The binder covers a patch on a PAS domain S-box protein from Geovibrio, made up of one face of a helix, several nearby loops and a small part of a strand. Aromatic and aliphatic side chains share this surface with lysines and arginines. All structures and outcomes here are computed predictions, with no experimental check.

Target sequence: MDSRRSTEEKSVSAYRGGYSYTPKNFLNDEQRFSERIFLVIDALSGQVLDASAAALRFYGYSFERITSMKITEINTLPYFVVMKKRLDAARKPKSNFIFPHRLADGRVKDVEVISSVLIMEGRKCLLSEIKDITENNLATG

Starting binder sequence: MKVHMSLEMMERFQIFLVDELEENDIKEGIMEDPDGNGSADFIVIANPKTPGAEERLDKAYEKFLKQWEEEQRQ

Backbone model:
């Protein structure tokens, strides 16, 4: 019996953060398994809907944990500032921000967030690539 | 406050809030879609440390509703 039979479990993905979603195609395989850090965020609620493997390593959360979080639990700016920036990003095809993000271990990093709009099943989402820019500040010293 | 509205109305309402209120007026907000049917609950809490924030939030909501209803009649 090959391993394909043992991996064809019938389980359906569980829901996240009060939404009844199974986000199957938010990230493609290249994005999901690359070294690039991606998050997919619901533009209205701020809910994290998907995260690349590199994102899990960078932030220090399990997939189940991070997809139960709102971006406002990661972005350390005041709630309303984060909400405004998210809505602004949702009104443009592409946006770029610099934010302080807190990791699971409590460290705060300056990150560049490059967001584009993604519409999936009638919902407006942000596909955000995250770049740690802490080392970029050392050269200006 | 807690409100329930369609997702279309919710997007407009959130944009209205960011345009109408100041950075420190809102302490937190939670949007939930318990039924998955194209509408959502939005719980928004005025910042208790900002004088007048609750009144400004309430007035912003009333102003939004008035504008929304006028647009639906046109």
């Amino acid at each position: 019996m090959d391993s394909r039979r043992s991996t064809e479990e019938k389980s359906v993905s569980a829901y996240r953060g009060g939404y009844s979603y199974t986000p199957k195609n938010f990230l493609n395989d290249e994005q999901r398994f690359s070294e690039r850090i991606f998050l997919v965020i619901d533009a209205l609620s701020g809910q994290v809907l998907d995260a690349s493997a590199a994102a899990l390593r960078f932030y220090g959360y399990s997939f189940e944990r991070i997809t139960s979080m709102k971006i406002t639990e990661i972005n350390t700016l005041p709630y309303f500032v984060v909400m405004k920036k998210r809505l602004d990003a949702a009104r443009k095809p592409k946006s770029n921000f610099i934010f302080p993000h807190r990791l699971a271990d409590g460290r705060v990093k300056d990150v560049e967030v490059i967001s584009s709009v993604l519409i999936m099943e009638g919902r407006k989402c942000l596909l955000s690539e995250i770049k740690d820019i802490t080392e970029n500040n050392l050269a200006t010293g | 406050m807690k409100v329930h509205m369609s997702l279309e109305m919710m997007e407009r309402f959130q944009i209205f809030l960011v345009d109408e209120l100041e950075e420190n007026d809102i302490k937190e907000g939670i949007m939930e879609d318990p039924d998955g049917n194209g509408s959502a609950d939005f719980i928004v809490i005025a910042n208790p440390k900002t004088p007048g924030a609750e009144e400004r939030l309430d007035k912003a909501y009333e102003k939004f509703l008035k504008q929304w209803e006028e647009e639906q009649r046109q």

At the start, the binder's first helix lies across the target's Leu44, Phe80, Met83, Lys84, Leu87 and Arg91. A binder loop meets the target's Tyr79, Phe80 and Val81, and the second strand runs past its Tyr79, Lys70 and Ser45. Every mutation is in the binder, and each mutant is compared with the parent sequence, meaning the best design up to that point.

If we introduce Ile15Ser and Glu22Tyr together, should we expect the binder to improve? No, expect a decline. Ile15, in the first helix, rests against the target's Arg91, whereas the small serine only grazes Arg91 and Leu87. Loop position 22 scarcely reaches the target's Phe80 as either residue. Lost packing at 15 is a plausible cause, but the two mutations cannot be separated, and neither is kept.

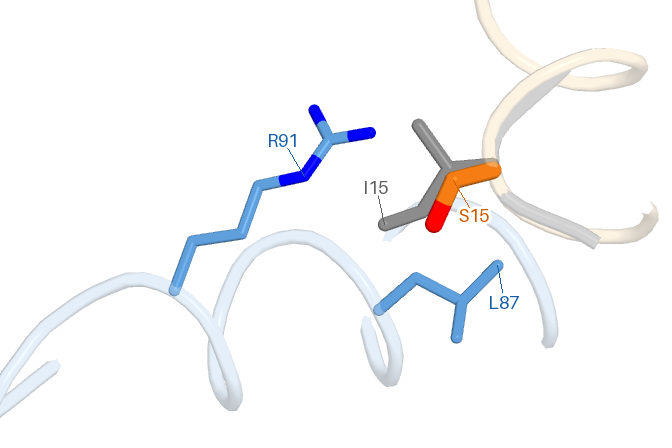
Ile15Ser beside the target's Leu87 and Arg91, with the old side chain in gray, the new one in orange and target residues in blue. The close-ups each come from a single predicted structure, whose polar contacts are dashed; a bond that most other predictions lack is treated as absent in the text.

What verdict describes the predicted binding consequence of Ile26Val? Improvement. Both residues pack from the binder's loop against the target's Tyr79 and Phe80. Valine keeps the branched, nonpolar shape with one carbon fewer and may fit these rings more comfortably, though the unchanged contacts do not explain the gain. Val26 joins the parent sequence.

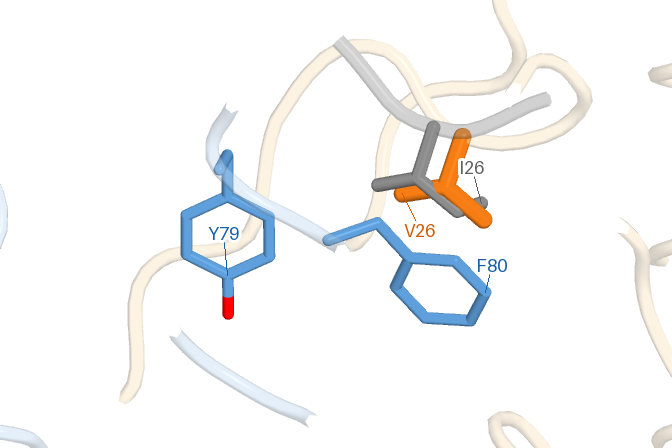
Ile26Val with the target's Tyr79 and Phe80.

Is Ile30Glu predicted to harm or help the complex? It is expected to help. In the second strand, isoleucine only brushes the target's Tyr79, while glutamate forms a salt bridge with its Lys70. The binder's Phe42 also settles against the target's Met83, although Gly29 loses a backbone hydrogen bond to Tyr79. Either the charge pairing or the new packing could contribute. Glu30 is carried forward.

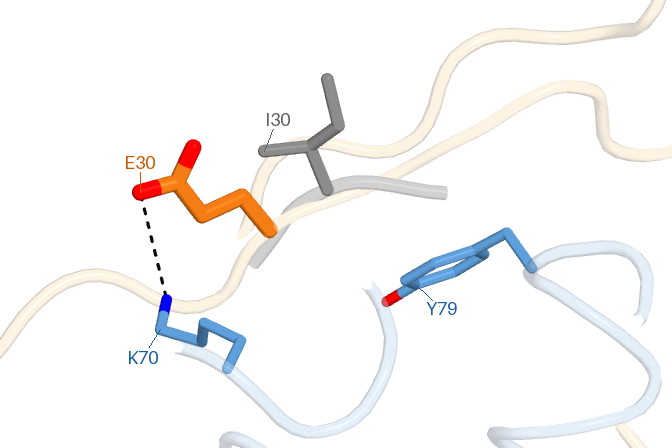
Ile30Glu with the target's Lys70 and Tyr79.

Should we expect Phe42Val to improve the binder? No, expect a large decline. Phenylalanine reaches from the third strand to the target's Met83, but valine makes no lasting contact. The binder also loses Ile15's packing on Arg91, Glu30's bridge to Lys70 and Pro34's contact with the target's Tyr19. The nonpolar ring may therefore steady much of the interface, and it stays.

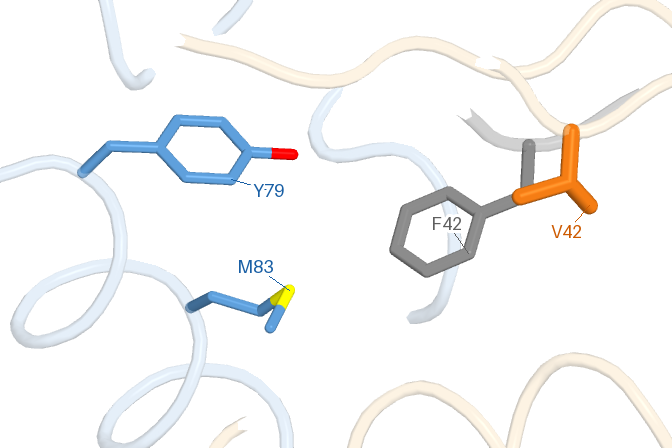
Phe42Val with the target's Tyr79 and Met83.

What is the predicted effect of Glu30Pro on binding? Decline, and a steep one. Proline trades the Lys70 salt bridge for packing on the target's Tyr79 and Met83, and the binder shifts. Its Val18 gains a backbone hydrogen bond to Lys84, but Glu11 parts from the target's Lys124, Ile15 from Arg91 and Met31 from Leu44. Proline restricts the backbone and lacks an amide hydrogen, which probably suits this strand poorly.

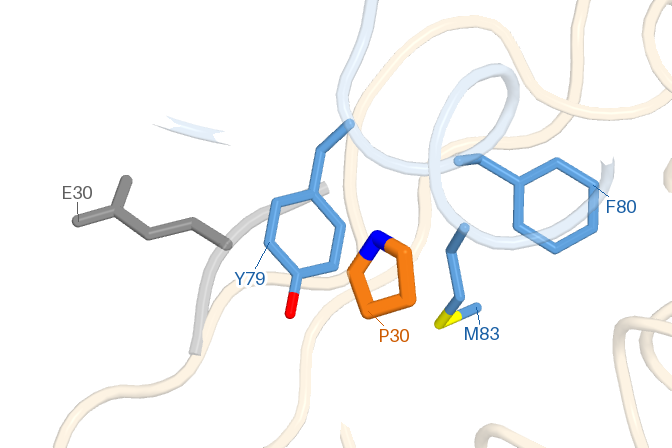
Glu30Pro with the target's Tyr79, Phe80 and Met83, the old binder overlaid on the new pose.

Is Glu11Asp expected to be harmful or helpful? Very harmful, by prediction. Glu11, in the first helix, lies against the target's Leu44 and forms a salt bridge with Lys124. Aspartate keeps the charge and the Leu44 contact but loses the bridge, probably because it is one carbon shorter. The binder moves, bringing Met10 onto Leu44 and taking Val18 off the target's Phe80 and Met83.

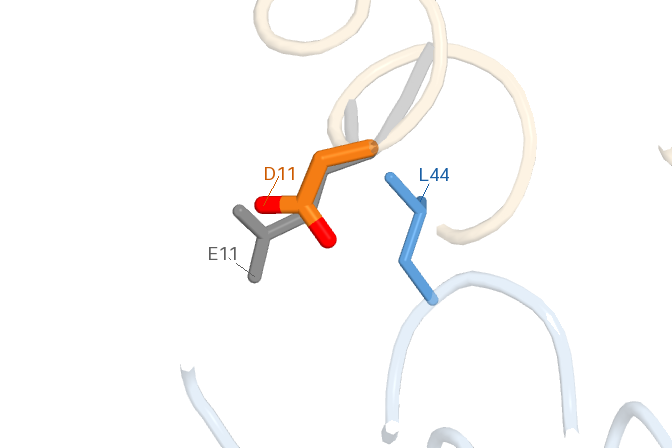
Glu11Asp near the target's Leu44, the old binder superimposed on the new pose.

If we introduce Glu28Lys, should we expect an improvement? No, expect a sharp decline. Both residues at this strand position make only glancing contact with the target's Tyr79. Elsewhere, the binder's Leu7 gains the target's Leu44 and Val18 loses Leu87. Reversing a charge near a surface bearing several basic residues could be unfavorable, but the local contacts offer no explanation.

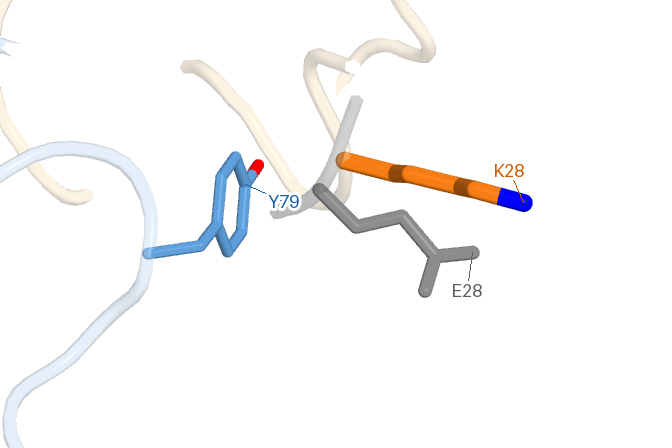
Glu28Lys beside the target's Tyr79.

Which word sums up the predicted binding consequence of Gly29Tyr? Decline, by a wide margin. Glycine, in the second strand, hardly meets the target's Tyr79. Tyrosine reaches the target's Met83, but the binder's Phe42 loses its hold on that same residue. The added ring seems to compete for space that is already well used.

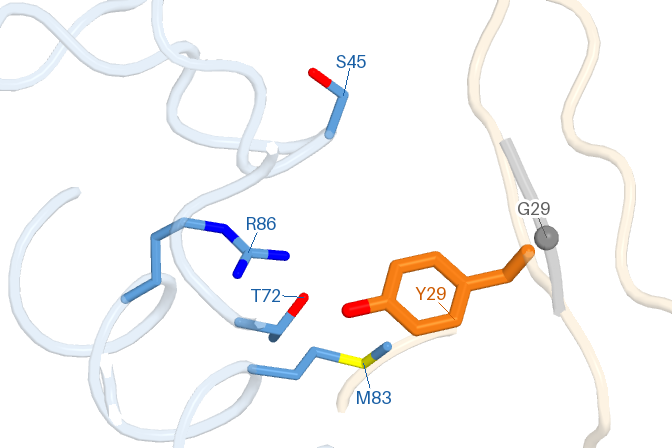
Gly29Tyr with the target's Ser45, Thr72, Met83 and Arg86, the old binder overlaid on the new pose.

Does the prediction make Val18Ala harmful or helpful? Strongly harmful. From the first helix, valine nestles among the target's Phe80, Met83, Lys84 and Leu87. Alanine retains only Lys84, and the binder's Phe42 also leaves Met83. Although alanine favors helices, it is probably too small to fill this largely nonpolar hollow.

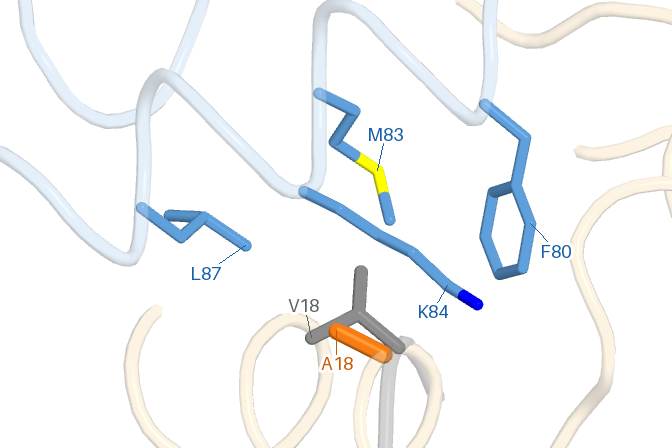
Val18Ala among the target's Phe80, Met83, Lys84 and Leu87.

If we combine Ile15Tyr and Asp33Pro, should we expect the binder to improve? Yes, improvement is expected. Tyr15 keeps isoleucine's contact with the target's Arg91, adds packing on Leu87 and hydrogen bonds to the Leu87 backbone. In the loop, Asp33 rests on the target's Tyr21, whereas proline only skims its Tyr19 and Ser20, and the binder's Pro34 loses Tyr19. Tyrosine's richer contacts are suggestive, but proline might also help by stiffening the loop, so neither earns sole credit. Both enter the parent sequence.

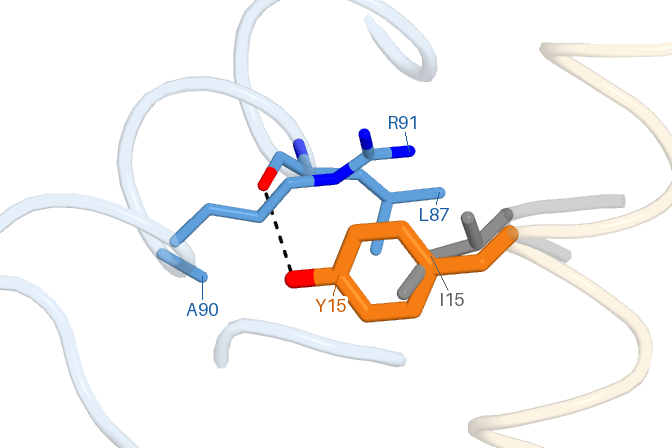
Ile15Tyr with the target's Leu87, Ala90 and Arg91.

What verdict fits the predicted binding effect of Pro33Phe? Decline, a large one. Phenylalanine packs on the target's Tyr19 and Ser45, turning a faint loop contact into a fuller one. However, the binder's Gln14 swaps the target's Leu44 for Arg86 and Leu87, and Val18 loses Met83. A gain at the edge appears to come at the expense of the helix's seating.

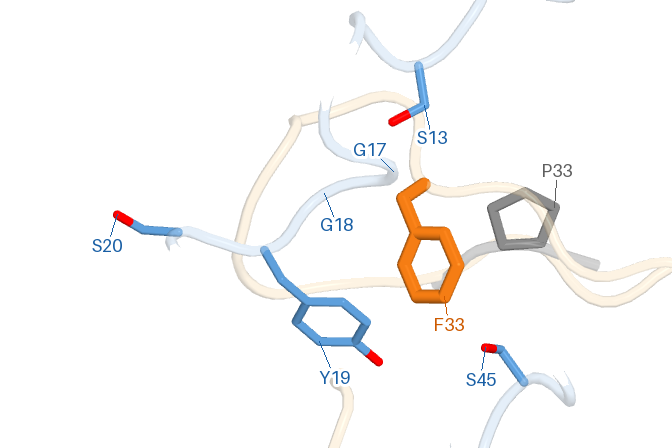
Pro33Phe near the target's Tyr19, Ser20 and Ser45.

Is Val18Glu predicted to harm or help the complex? Expect considerable harm. Glutamate still touches the target's Phe80, Met83 and Lys84 but loses Leu87. The binder's Glu11 switches from Lys124 to Arg91, Leu7 and Met10 replace Gln14 against Leu44, and Met31 loses its backbone hydrogen bond to Lys70. A carboxylate is probably costly in such nonpolar surroundings, and it forms no salt bridge with Lys84 to compensate.

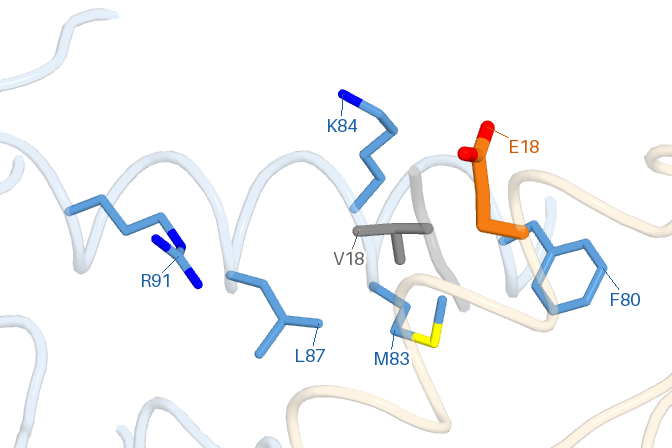
Val18Glu among the target's Phe80, Met83, Lys84, Leu87 and Arg91.

Would we expect Gly29Met to improve the binder? No, expect a steep decline. Where glycine has little contact, methionine packs on the target's Phe80 and Met83, and its backbone hydrogen bonds to Lys70 and Tyr79. But the pose changes: the binder's Gln14 moves from Leu44 to Leu87, Val18 loses Leu87, and Glu23 leaves Val81. Even a flexible side chain seems to need room that the parent's arrangement lacks.

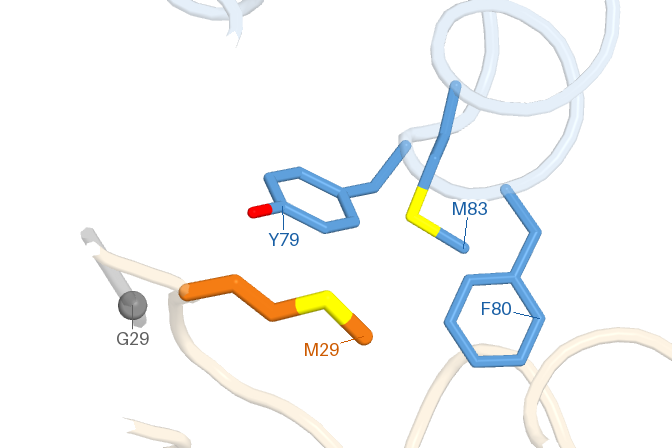
Gly29Met with the target's Tyr79, Phe80 and Met83, the old binder laid over the new pose.

How is Val18Trp predicted to affect binding? Decline, and by a lot. Tryptophan retains the target's Phe80 and Lys84 but misses Met83 and Leu87. The binder's Phe42 comes off Met83, and Gln14 turns from Leu44 toward Arg86 and Leu87. Taken with the alanine and glutamate mutants, this suggests that the hollow needs a side chain both nonpolar and close to valine in size.

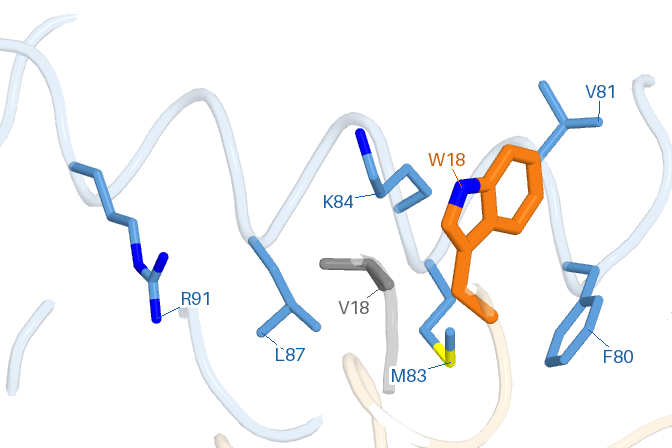
Val18Trp with the target's Phe80, Val81, Met83, Lys84, Leu87 and Arg91.

Should Phe42Tyr be expected to harm or help? The prediction is severe harm. The added hydroxyl allows a hydrogen bond to the target's Tyr79, but the ring no longer packs on Met83. The binder's Val18 also loses the target's Phe80, Met83 and Leu87. Satisfying the polar group may draw the ring out of place. As with valine here, losing Met83 goes with wider disruption.

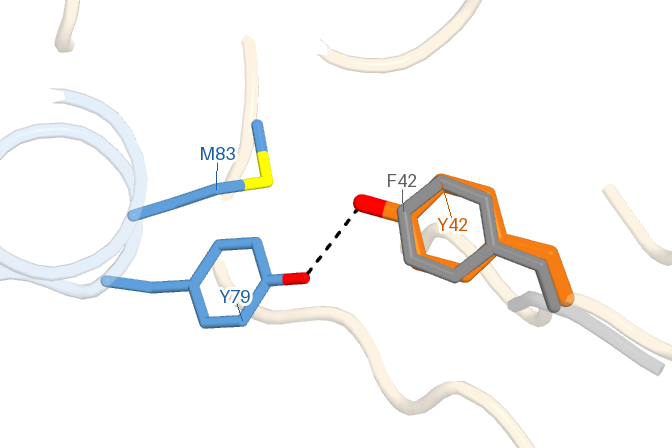
Phe42Tyr beside the target's Tyr79 and Met83.

If we introduce Tyr15Phe with Val26Lys, should we expect a better binder? No, expect a major decline. Phenylalanine lacks the hydroxyl that presumably makes Tyr15's hydrogen bond to the target's Leu87 backbone, and lysine puts a charge where valine meets the target's Tyr79 and Phe80. Either could be damaging, but the mutant has no reliably predicted pose, so its contacts cannot be read or the blame divided.

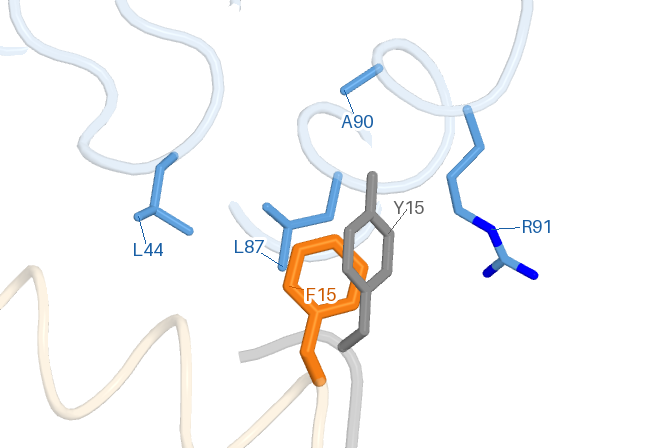
Tyr15Phe with the target's Leu44, Leu87, Ala90 and Arg91.

What verdict captures the expected binding consequence of Gly29Phe? Decline, again large. Unlike glycine, phenylalanine packs on the target's Tyr79 and Met83, with backbone hydrogen bonds to Lys70 and Tyr79. The binder repositions, so that Glu11 exchanges Lys124 for Arg91, Gln14 exchanges Leu44 for Leu87, and Val18 loses Lys84. Since tyrosine and methionine also fare poorly here, bulk is the likely problem.

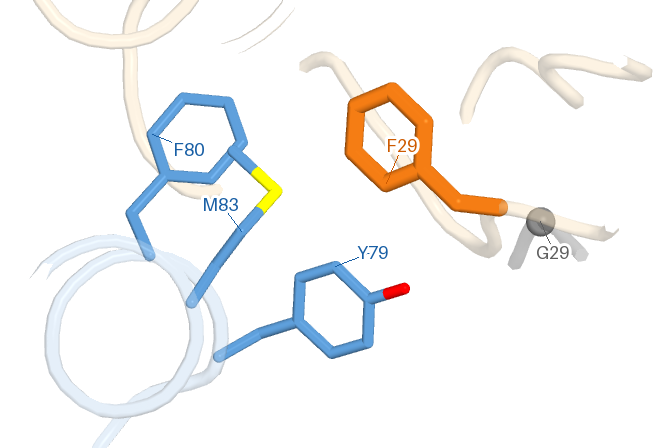
Gly29Phe with the target's Tyr79, Phe80 and Met83, the old binder superimposed on the new pose.

Is the pairing of Gly29Trp and Pro34Ile predicted to be harmful or helpful? Very harmful. Tryptophan gains packing on the target's Tyr79 and Met83 and a backbone hydrogen bond to Tyr79. In the loop, isoleucine fails to keep proline's contact with the target's Tyr21. The binder shifts, with Gln14 leaving Leu44 and Val18 leaving Leu87. This resembles other bulky replacements of Gly29, though Pro34Ile may share the responsibility.

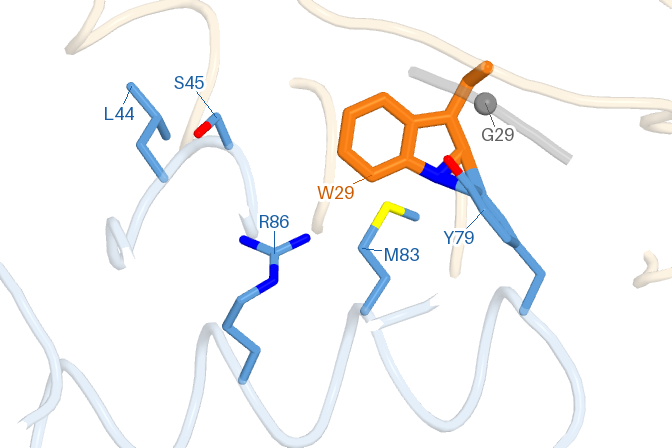
Gly29Trp with the target's Leu44, Ser45, Tyr79, Met83 and Arg86.

If we introduce Lys27Gly and Glu30Val, should we expect the binder to improve? No, expect no meaningful change. Strand position 27 only grazes the target's Tyr79 with either residue. Val30 replaces the salt bridge to the target's Lys70 with packing against it, presumably along the lysine's hydrocarbon stem. The bridge thus looks dispensable in this pairing, although the two mutations could offset each other. The parent sequence is retained.

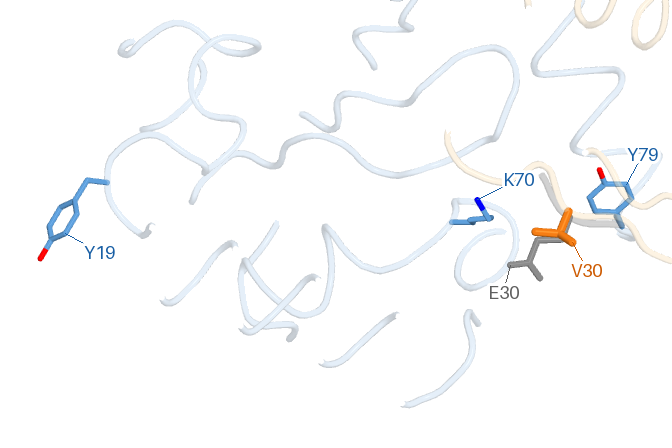
Glu30Val with the target's Tyr19, Lys70 and Tyr79.

The best design overall carries Ile15Tyr, Ile26Val, Ile30Glu and Asp33Pro. It is predicted to be far better than the starting binder, and its interface is modelled with confidence.

Final binder sequence: MKVHMSLEMMERFQYFLVDELEENDVKEGEMEPPDGNGSADFIVIANPKTPGAEERLDKAYEKFLKQWEEEQRQ

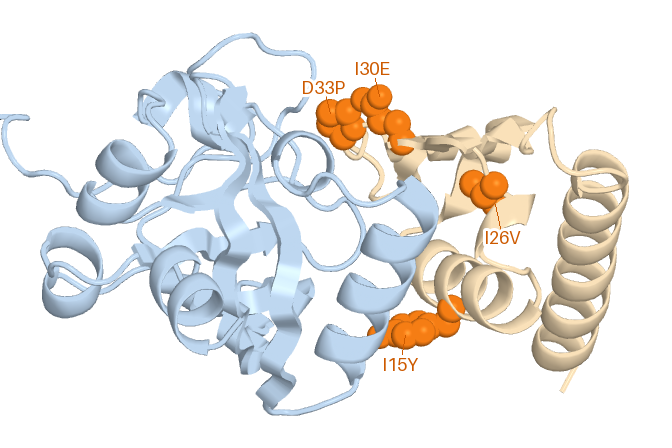
The whole final complex, with the target in pale blue, the binder in pale orange and side chains that differ from the start as orange spheres.

What does this target want from a binder? The predictions favor a snug nonpolar center, with valine at binder position 18 among the target's Phe80, Met83, Lys84 and Leu87, and phenylalanine at 42 against Met83. Valine at 26 is preferred to isoleucine beside the target's Tyr79 and Phe80, while the binder's Leu21 and Glu23 cover Phe80 and Val81.

Around this center, they favor a full-length glutamate at 11 to reach the target's Lys124, and glutamate at 30 beside Lys70, where valine is tolerated in combination with Gly27. Tyr15, against the target's Leu87 and Arg91, is favored together with Pro33. The final model also has the binder's Gln14 hydrogen bonded to the target's Leu44 backbone, Met31's backbone bonded to Lys70, Asp19 paired with Arg91, and Pro34 on the target's Tyr21.

The predictions argue for keeping glycine at binder position 29 and against a smaller, charged or much larger residue at 18, valine or tyrosine at 42, aspartate at 11, lysine at 28, proline at 30 and phenylalanine at 33. Above all, they disfavor extra contacts that come at the cost of the first helix's placement or the packing around the target's Met83.